# Mutating a nanobody against a deazaflavin-dependent oxidoreductase

One target lysine stood out at this site, met by a proline, an asparagine and an aspartate of the starting nanobody. The target was a nitroreductase family deazaflavin-dependent oxidoreductase from Actinomycetes.

Target: MRGRARARFLWLIGRTLNRVTIPLARAGRGPWALVRHKGRRTGRTYETPLLAAPVQDGFVVELTYGPDVDWYRNITAAGGCVLVHRGVAHSVDRIDPCPTEAGLAAFGGARATVLRLLRRREFRFLHAV

Starting nanobody: QVQLQESGGGLVQAGGSLRLSCAASGSISSFHPVGWYRQAPGKLRELVAAITTSGNTNYADSVKGRFTISRDNAKNTVYLQMNSLKAEDTAVYYCNAGRFTNEGIEDYWGQGTQVTVSS

Here is the predicted structure of the unmutated complex.
Amino acid sequence: MRGRARARFLWLIGRTLNRVTIPLARAGRGPWALVRHKGRRTGRTYETPLLAAPVQDGFVVELTYGPDVDWYRNITAAGGCVLVHRGVAHSVDRIDPCPTEAGLAAFGGARATVLRLLRRREFRFLHAV
Amino acid sequence: QVQLQESGGGLVQAGGSLRLSCAASGSISSFHPVGWYRQAPGKLRELVAAITTSGNTNYADSVKGRFTISRDNAKNTVYLQMNSLKAEDTAVYYCNAGRFTNEGIEDYWGQGTQVTVSS
Repeated sequence: MRGRARARFLWLIGRTLNRVTIPLARAGRGPWALVRHKGRRTGRTYETPLLAAPVQDGFVVELTYGPDVDWYRNITAAGGCVLVHRGVAHSVDRIDPCPTEAGLAAFGGARATVLRLLRRREFRFLHAV
Repeated sequence: QVQLQESGGGLVQAGGSLRLSCAASGSISSFHPVGWYRQAPGKLRELVAAITTSGNTNYADSVKGRFTISRDNAKNTVYLQMNSLKAEDTAVYYCNAGRFTNEGIEDYWGQGTQVTVSS
């Protein structure tokens, strides 16, 4: 599957999964957090599910599709977002790089082992107020 | 429902300054984020500046160091101070405010104010 067709296919899968994961995450159920972000051109507010782990002063998040996705570009442009974790909304006012080993350590235990086996490397600190 | 009204636009010479105001008809203390967007003729709308509920600010690279966003929750007003204006800053400027509630997402826009920078 060539890059454009693969990207379209992954987009369709993501939309379908979001119909289930977003309501569950909003209710504080399941393993997913939600990032609420503002479109840098549209000005509309979106929700995107992601993996997050609580840390001192915020959360570590994992960028499953890398840093070039729209939700990450949107929160970077705005300098903040809202992160819903276990049904509770947290205001995020700063986004910093997170080294891979620090990111894996923040998830810890079985989650870190799975992420390491899946070779996940892209993590960020979201500093909550 | 909240109404947003921009003011302070106009014609200004390059190098000059303008201060835009965005007055809200209700409380803006719960809106996160509040921002200014601009759209020049033939171009896509872009985020210029944003301010979070905690007061942290972020700017497009093209305006960083020249523009300052601020908010006054007591007056339900957000400001954009624009200094060292350039011809490239000519656009319609829009105020935008959004928030999350238990019933969903609320997004509000002003009608826009024209800023024209003459060379």

All structures and binding effects here were inferred by computation rather than observed. Numbering is sequential along each chain, not by an antibody scheme. Every mutation was in the nanobody, and each variant was built on the current lead, initially the starting design.

## N58D+F100Y

Asn58 in CDR2 hydrogen-bonded to the backbone of target Thr76 and Ala77, while Phe100 in CDR3 lay against target Arg36, Thr45 and Val82. Predicted affinity was compromised. No reliable pose emerged, so explanations are tentative, but aspartate lacks the amide that lets asparagine donate hydrogen bonds to backbone carbonyls.

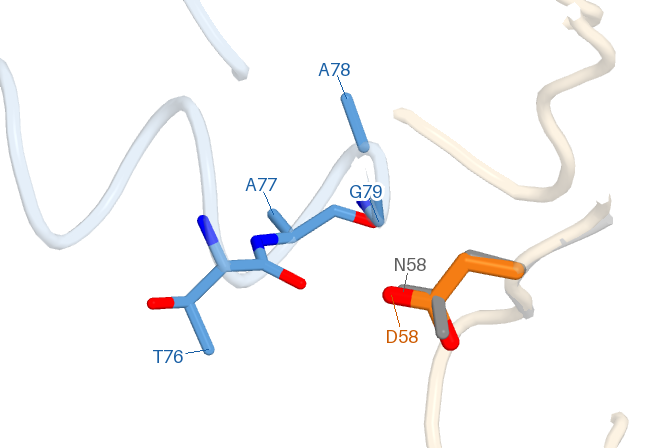
N58D overlaid on the earlier pose, with the old side chain gray, the new one orange and target Thr76 to Gly79 blue. Dashes in these pictures mark polar contacts in a single prediction; the text counts only contacts that most of the models share.

## F100W+D107L

Phe100 grew larger, and CDR3 lost Asp107, which formed a salt bridge with target Lys38 and hydrogen bonds with target Thr45. Modelled recognition was poorer than in the current lead. The placement was uncertain, though leucine could supply neither polar interaction.

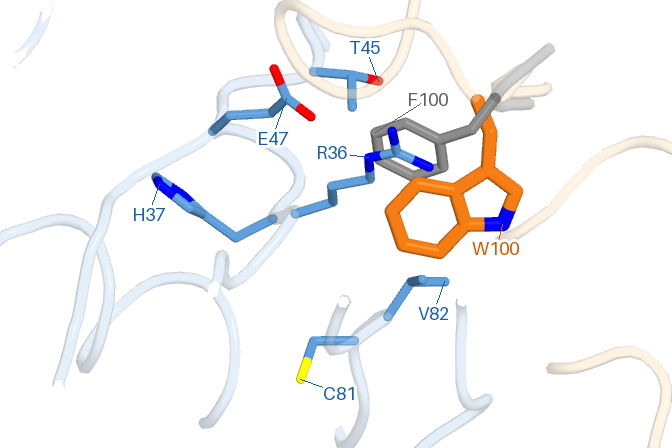
F100W on the earlier pose, beside target Arg36, Thr45 and Glu47.

## N96G+A97G

In CDR3, Asn96 hydrogen-bonded to target Lys38, which Ala97 only grazed. This variant was expected to bind less tightly than the current lead. It found no dependable pose. Adjacent glycines may have loosened the loop, besides removing a lysine partner.

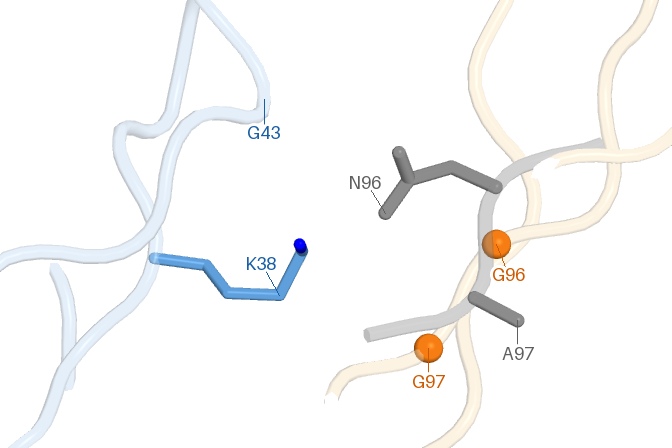
N96G+A97G near target Lys38 and Gly43.

## P33T+F100E

Pro33 in CDR1 rested against target Lys38, and Phe100 covered the patch around target Arg36. According to the prediction, the variant bound worse. Its contacts were unresolved, but glutamate's charge may have been a poor trade for an aromatic face.

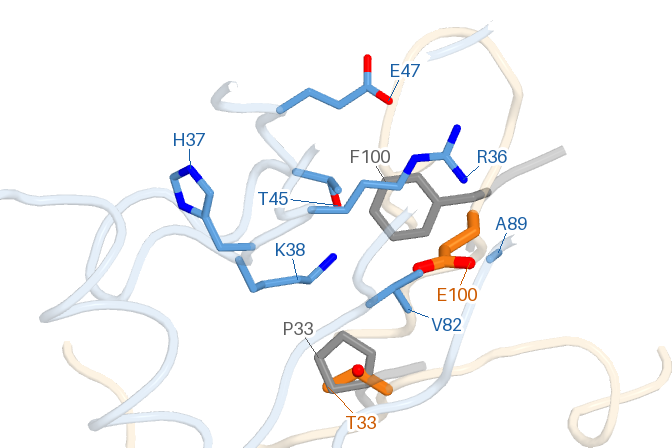
P33T+F100E on the earlier pose, beside target Arg36 and Lys38.

## H32F+I105Y

His32 in CDR1 hydrogen-bonded to the target's Cys81 backbone and touched its Val82, while Ile105 in CDR3 met target Thr45. Computed affinity fell, with no trustworthy pose. Phenylalanine's side chain cannot hydrogen-bond as histidine's does, and tyrosine may have crowded Thr45.

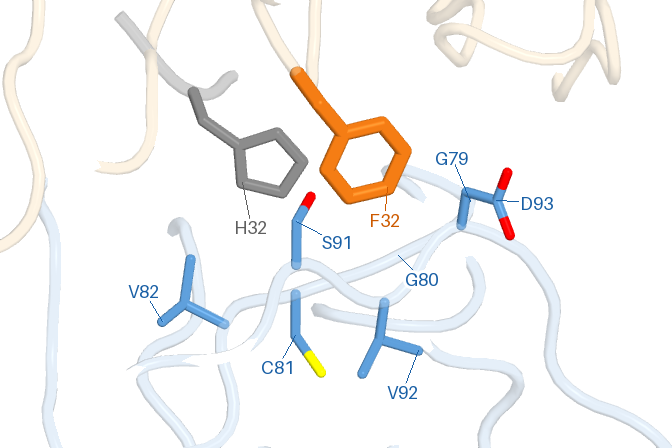
H32F near target Cys81 and Val82.

## N96F+I105M

These mutations replaced the amide bonded to target Lys38 and the branched side chain against target Thr45. Predicted recognition was poorer than in the current lead. The geometry stayed unclear, although a phenyl ring would deny the lysine a hydrogen bond.

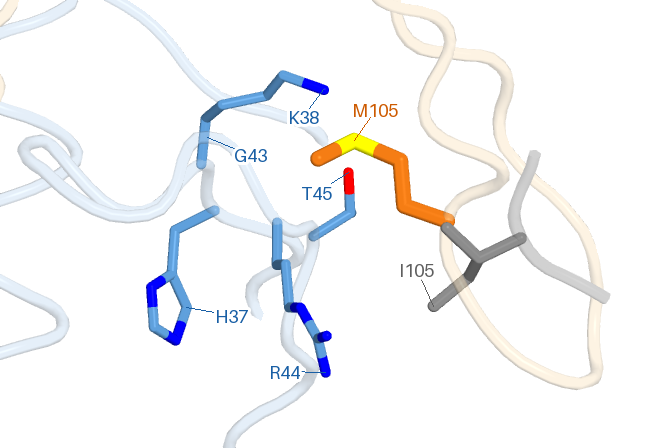
I105M on the earlier pose, beside target Thr45.

## N56Y+D107E

Asn56 in CDR2 hydrogen-bonded to both backbone and side chain of target Asp93, and Asp107 paired with target Lys38. The variant was expected to bind less tightly and could not be placed reliably. Glutamate kept the charge, so its extra length or tyrosine's bulk may have interfered.

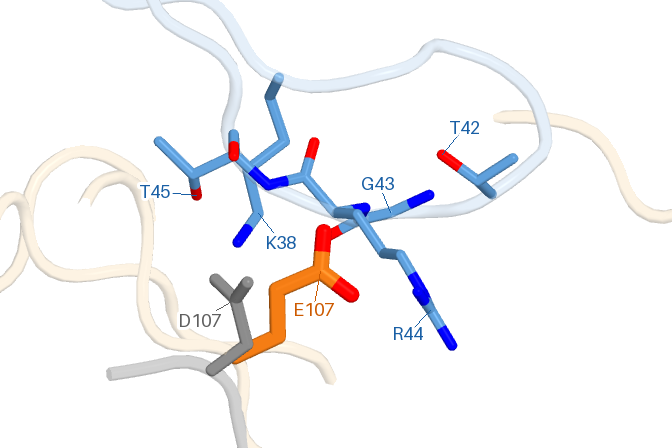
D107E on the earlier pose, beside target Lys38 and Thr45.

## S54H+N96E

Ser54 in CDR2 brushed target Asp93 and Val129, while Asn96 engaged target Lys38. According to the prediction, binding was worse. An acid near lysine sounds attractive, and without a credible pose the contacts offered no explanation.

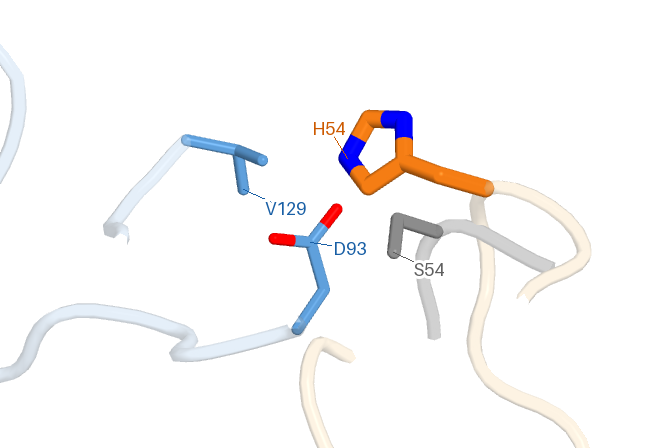
S54H near target Asp93 and Val129.

## S54P+N58G+F100Y

This variant changed the lightly engaged Ser54, the backbone-binding Asn58 and the ring against target Arg36. Predicted affinity was compromised, and no clear pose resulted. Proline and glycine may have reshaped CDR2, though tyrosine at 100 could also have contributed.

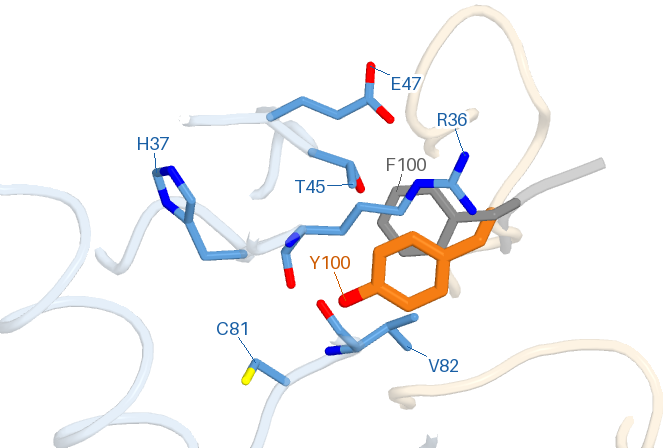
F100Y on the earlier pose, beside target Arg36 and Val82.

## N56S+D107N

Asn56 held target Asp93, and Asp107 linked target Lys38 and Thr45. Modelled recognition fell below the current lead's. New contacts were uncertain, but serine has less reach and neutral asparagine cannot form a salt bridge.

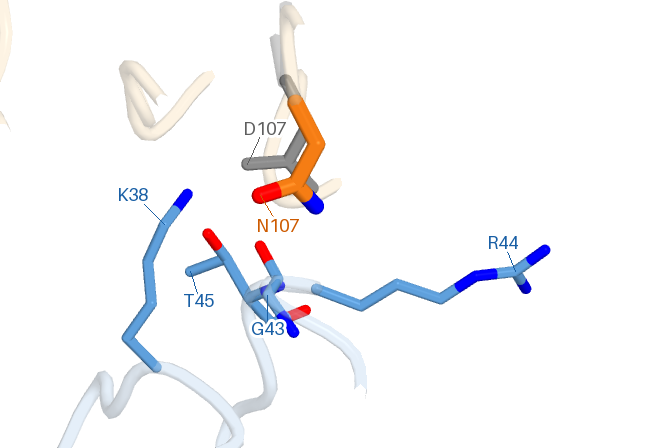
D107N on the earlier pose, beside target Lys38 and Thr45.

## P33L+S54D+F100S

Pro33 touched target Lys38, Ser54 skimmed target Asp93, and Phe100 leaned on target Arg36. Weaker binding was predicted, without a settled pose. Plausible costs were the lost ring and repulsion between the new aspartate and Asp93.

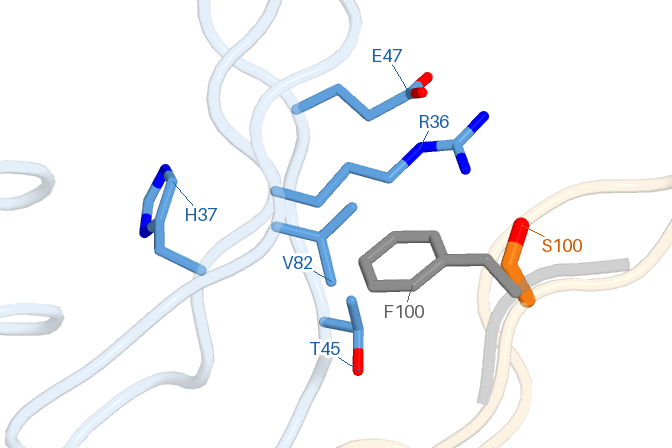
F100S on the earlier pose, beside target Arg36 and Thr45.

## N56L+N96G

The two asparagines hydrogen-bonded to target Asp93 and Lys38, respectively. The variant was computed to bind worse than the current lead, still the starting design. Its pose was doubtful, perhaps because neither replacement offered side-chain hydrogen bonds.

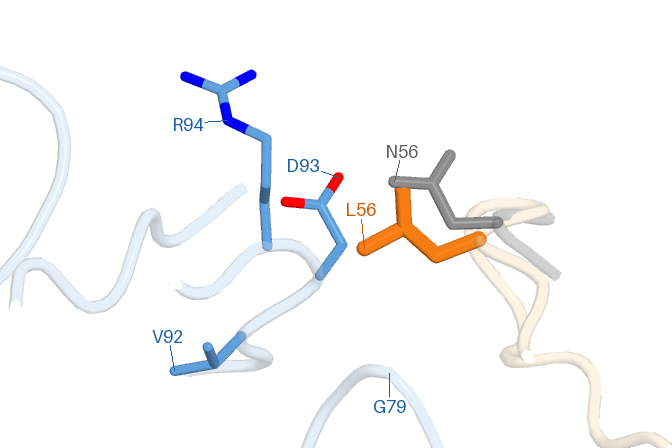
N56L on the earlier pose, beside target Asp93.

## P33F+S54T+I105A

Pro33 sat against target Lys38, Ser54 scarcely reached target Asp93 and Val129, and Ile105 contacted target Thr45. Predicted affinity was greatly improved, and this variant became the current lead.

Phe33 kept the Lys38 contact, Thr54 hydrogen-bonded to Asp93 and nestled against Val129, and Ala105 still reached Thr45. Elsewhere, Asn96 gained a hydrogen bond to the target's Gly43 backbone, Asp107 met target Arg44, and Phe100 traded target Val82 for Glu47.

A ring can cover lysine's hydrocarbon stem, threonine adds a methyl while keeping a hydroxyl, and alanine may have let CDR3 settle closer. No variant separated these contributions.

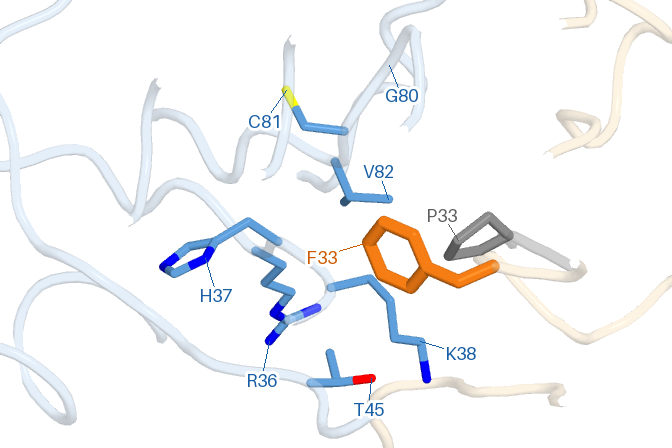
P33F near target Lys38 and Val82.

## F100W+E103Y

Phe100 now lay against target Arg36, Thr45 and Glu47, whereas Glu103 in CDR3 had no consistent partner. Modelled recognition improved over the current lead, and both mutations were carried forward.

Trp100 kept the same partners, Tyr103 made no lasting contact, and framework Leu47 picked up target Ala78. The broader indole may have covered the patch better, though an indirect effect of Tyr103 remained possible. In hindsight, D107L was the likelier liability in F100W+D107L.

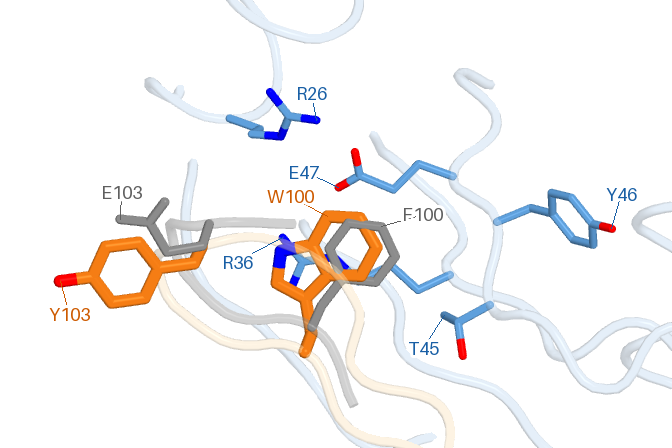
F100W+E103Y with target Arg36, Thr45 and Glu47.

## N56D+N96R+G98A

Asn56 bonded to target Asp93, Asn96 bonded to target Lys38 and Gly43, and Gly98 in CDR3 just grazed that lysine. The variant was expected to bind far less tightly than the current lead. No convincing pose emerged. Charge repulsion was a plausible cause, with aspartate introduced beside Asp93 and arginine beside Lys38.

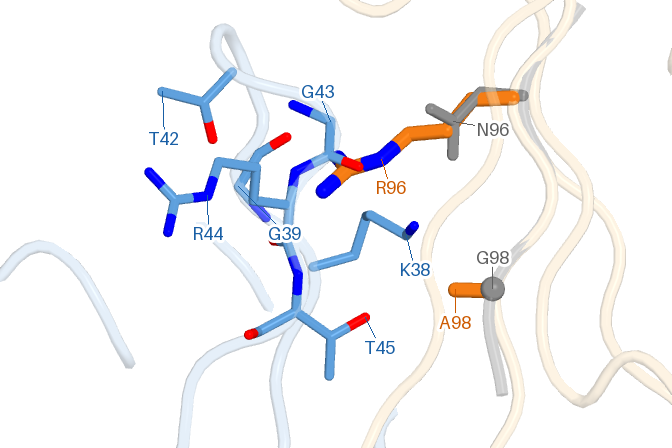
N96R+G98A on the earlier pose, beside target Lys38 and Gly43.

## H32W+T52L

In the current lead, His32 rested on target Val82, and Thr52 in CDR2 touched target Asp93. According to the prediction, the variant bound better, and both mutations were kept.

Trp32 spanned target Lys38, Cys81 and Val82, while Leu52 reached target Gly80 as well as Asp93. Thr54 and Asn96 also gained packing against target Asp93 and Gly43, respectively. Either or both of the larger side chains probably filled spare room.

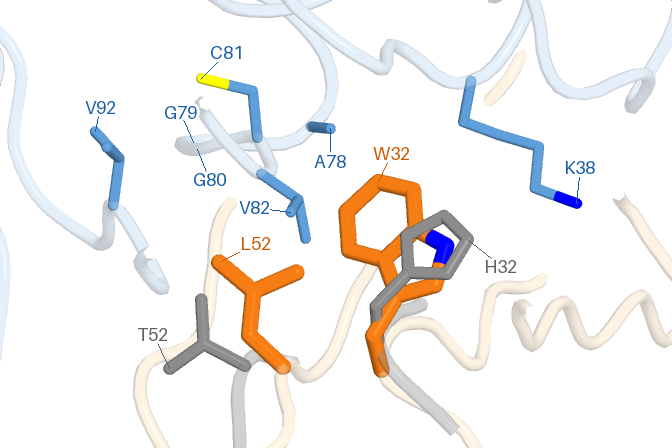
H32W+T52L near target Lys38, Gly80, Cys81 and Val82.

## W32Y+W100F+A105I

Trp32 stretched from target Lys38 to Val82, Trp100 covered target Arg36, Thr45 and Glu47, and Ala105 touched that same threonine. Predicted affinity was severely compromised, so the current lead stayed.

Tyr32 retained only Val82, Phe100 exchanged Glu47 for Val82, and Ile105 still met Thr45. Framework Leu47 lost target Ala78. The smaller rings probably covered the site less well, though the bulkier isoleucine may have shared the blame.

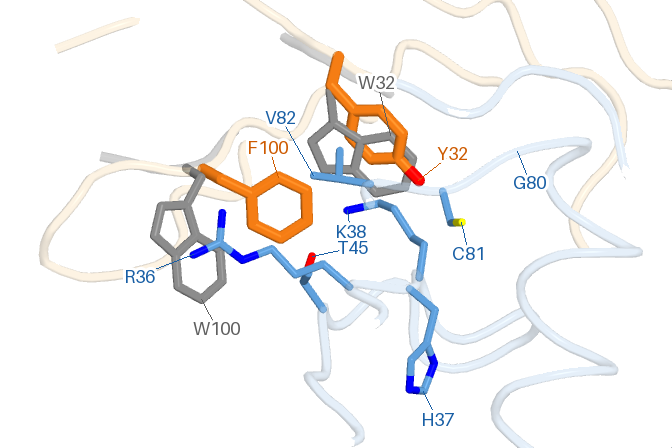
W32Y+W100F near target Arg36, Lys38 and Val82.

## What the predictions favored

The best design overall was H32W+P33F+T52L+S54T+F100W+E103Y+I105A. It had a confidently modelled interface and was predicted to bind far better than the start.

Final nanobody: QVQLQESGGGLVQAGGSLRLSCAASGSISSFWFVGWYRQAPGKLRELVAAILTTGNTNYADSVKGRFTISRDNAKNTVYLQMNSLKAEDTAVYYCNAGRWTNYGAEDYWGQGTQVTVSS

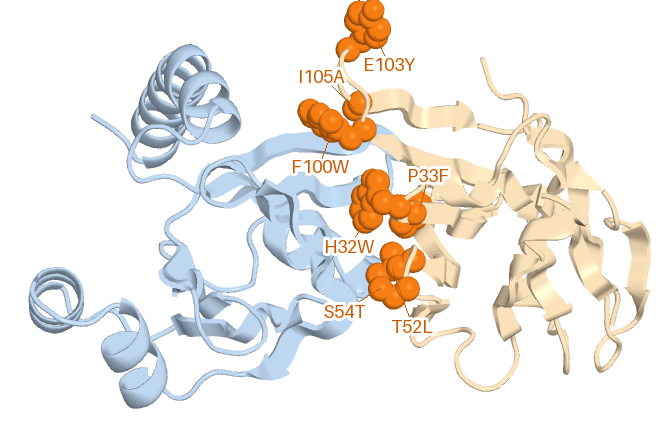
The final complex, with the target pale blue, the nanobody pale orange and side chains that differ from the start as orange spheres.

The predictions favored surrounding target Lys38 with aromatic rings at nanobody positions 32 and 33, a neutral amide at 96 and aspartate at 107. They also favored tryptophan at 100 over target Arg36, Thr45 and Glu47, with a small residue at 105. In CDR2, the preferred set was Leu52, Thr54 and Asn56 around target Asp93, plus Asn58 bonding to the target backbone. Framework Tyr37, Leu44, Leu47 and Trp109 contacted the target's Gly39 to Gly43 stretch but were never varied.

Because mutations always came in groups, these preferences were inferences. The predictions argued against replacing Asn56, Asn58, Asn96 or Asp107, shrinking the rings at 32 and 100, or placing like charges beside target Lys38 and Asp93.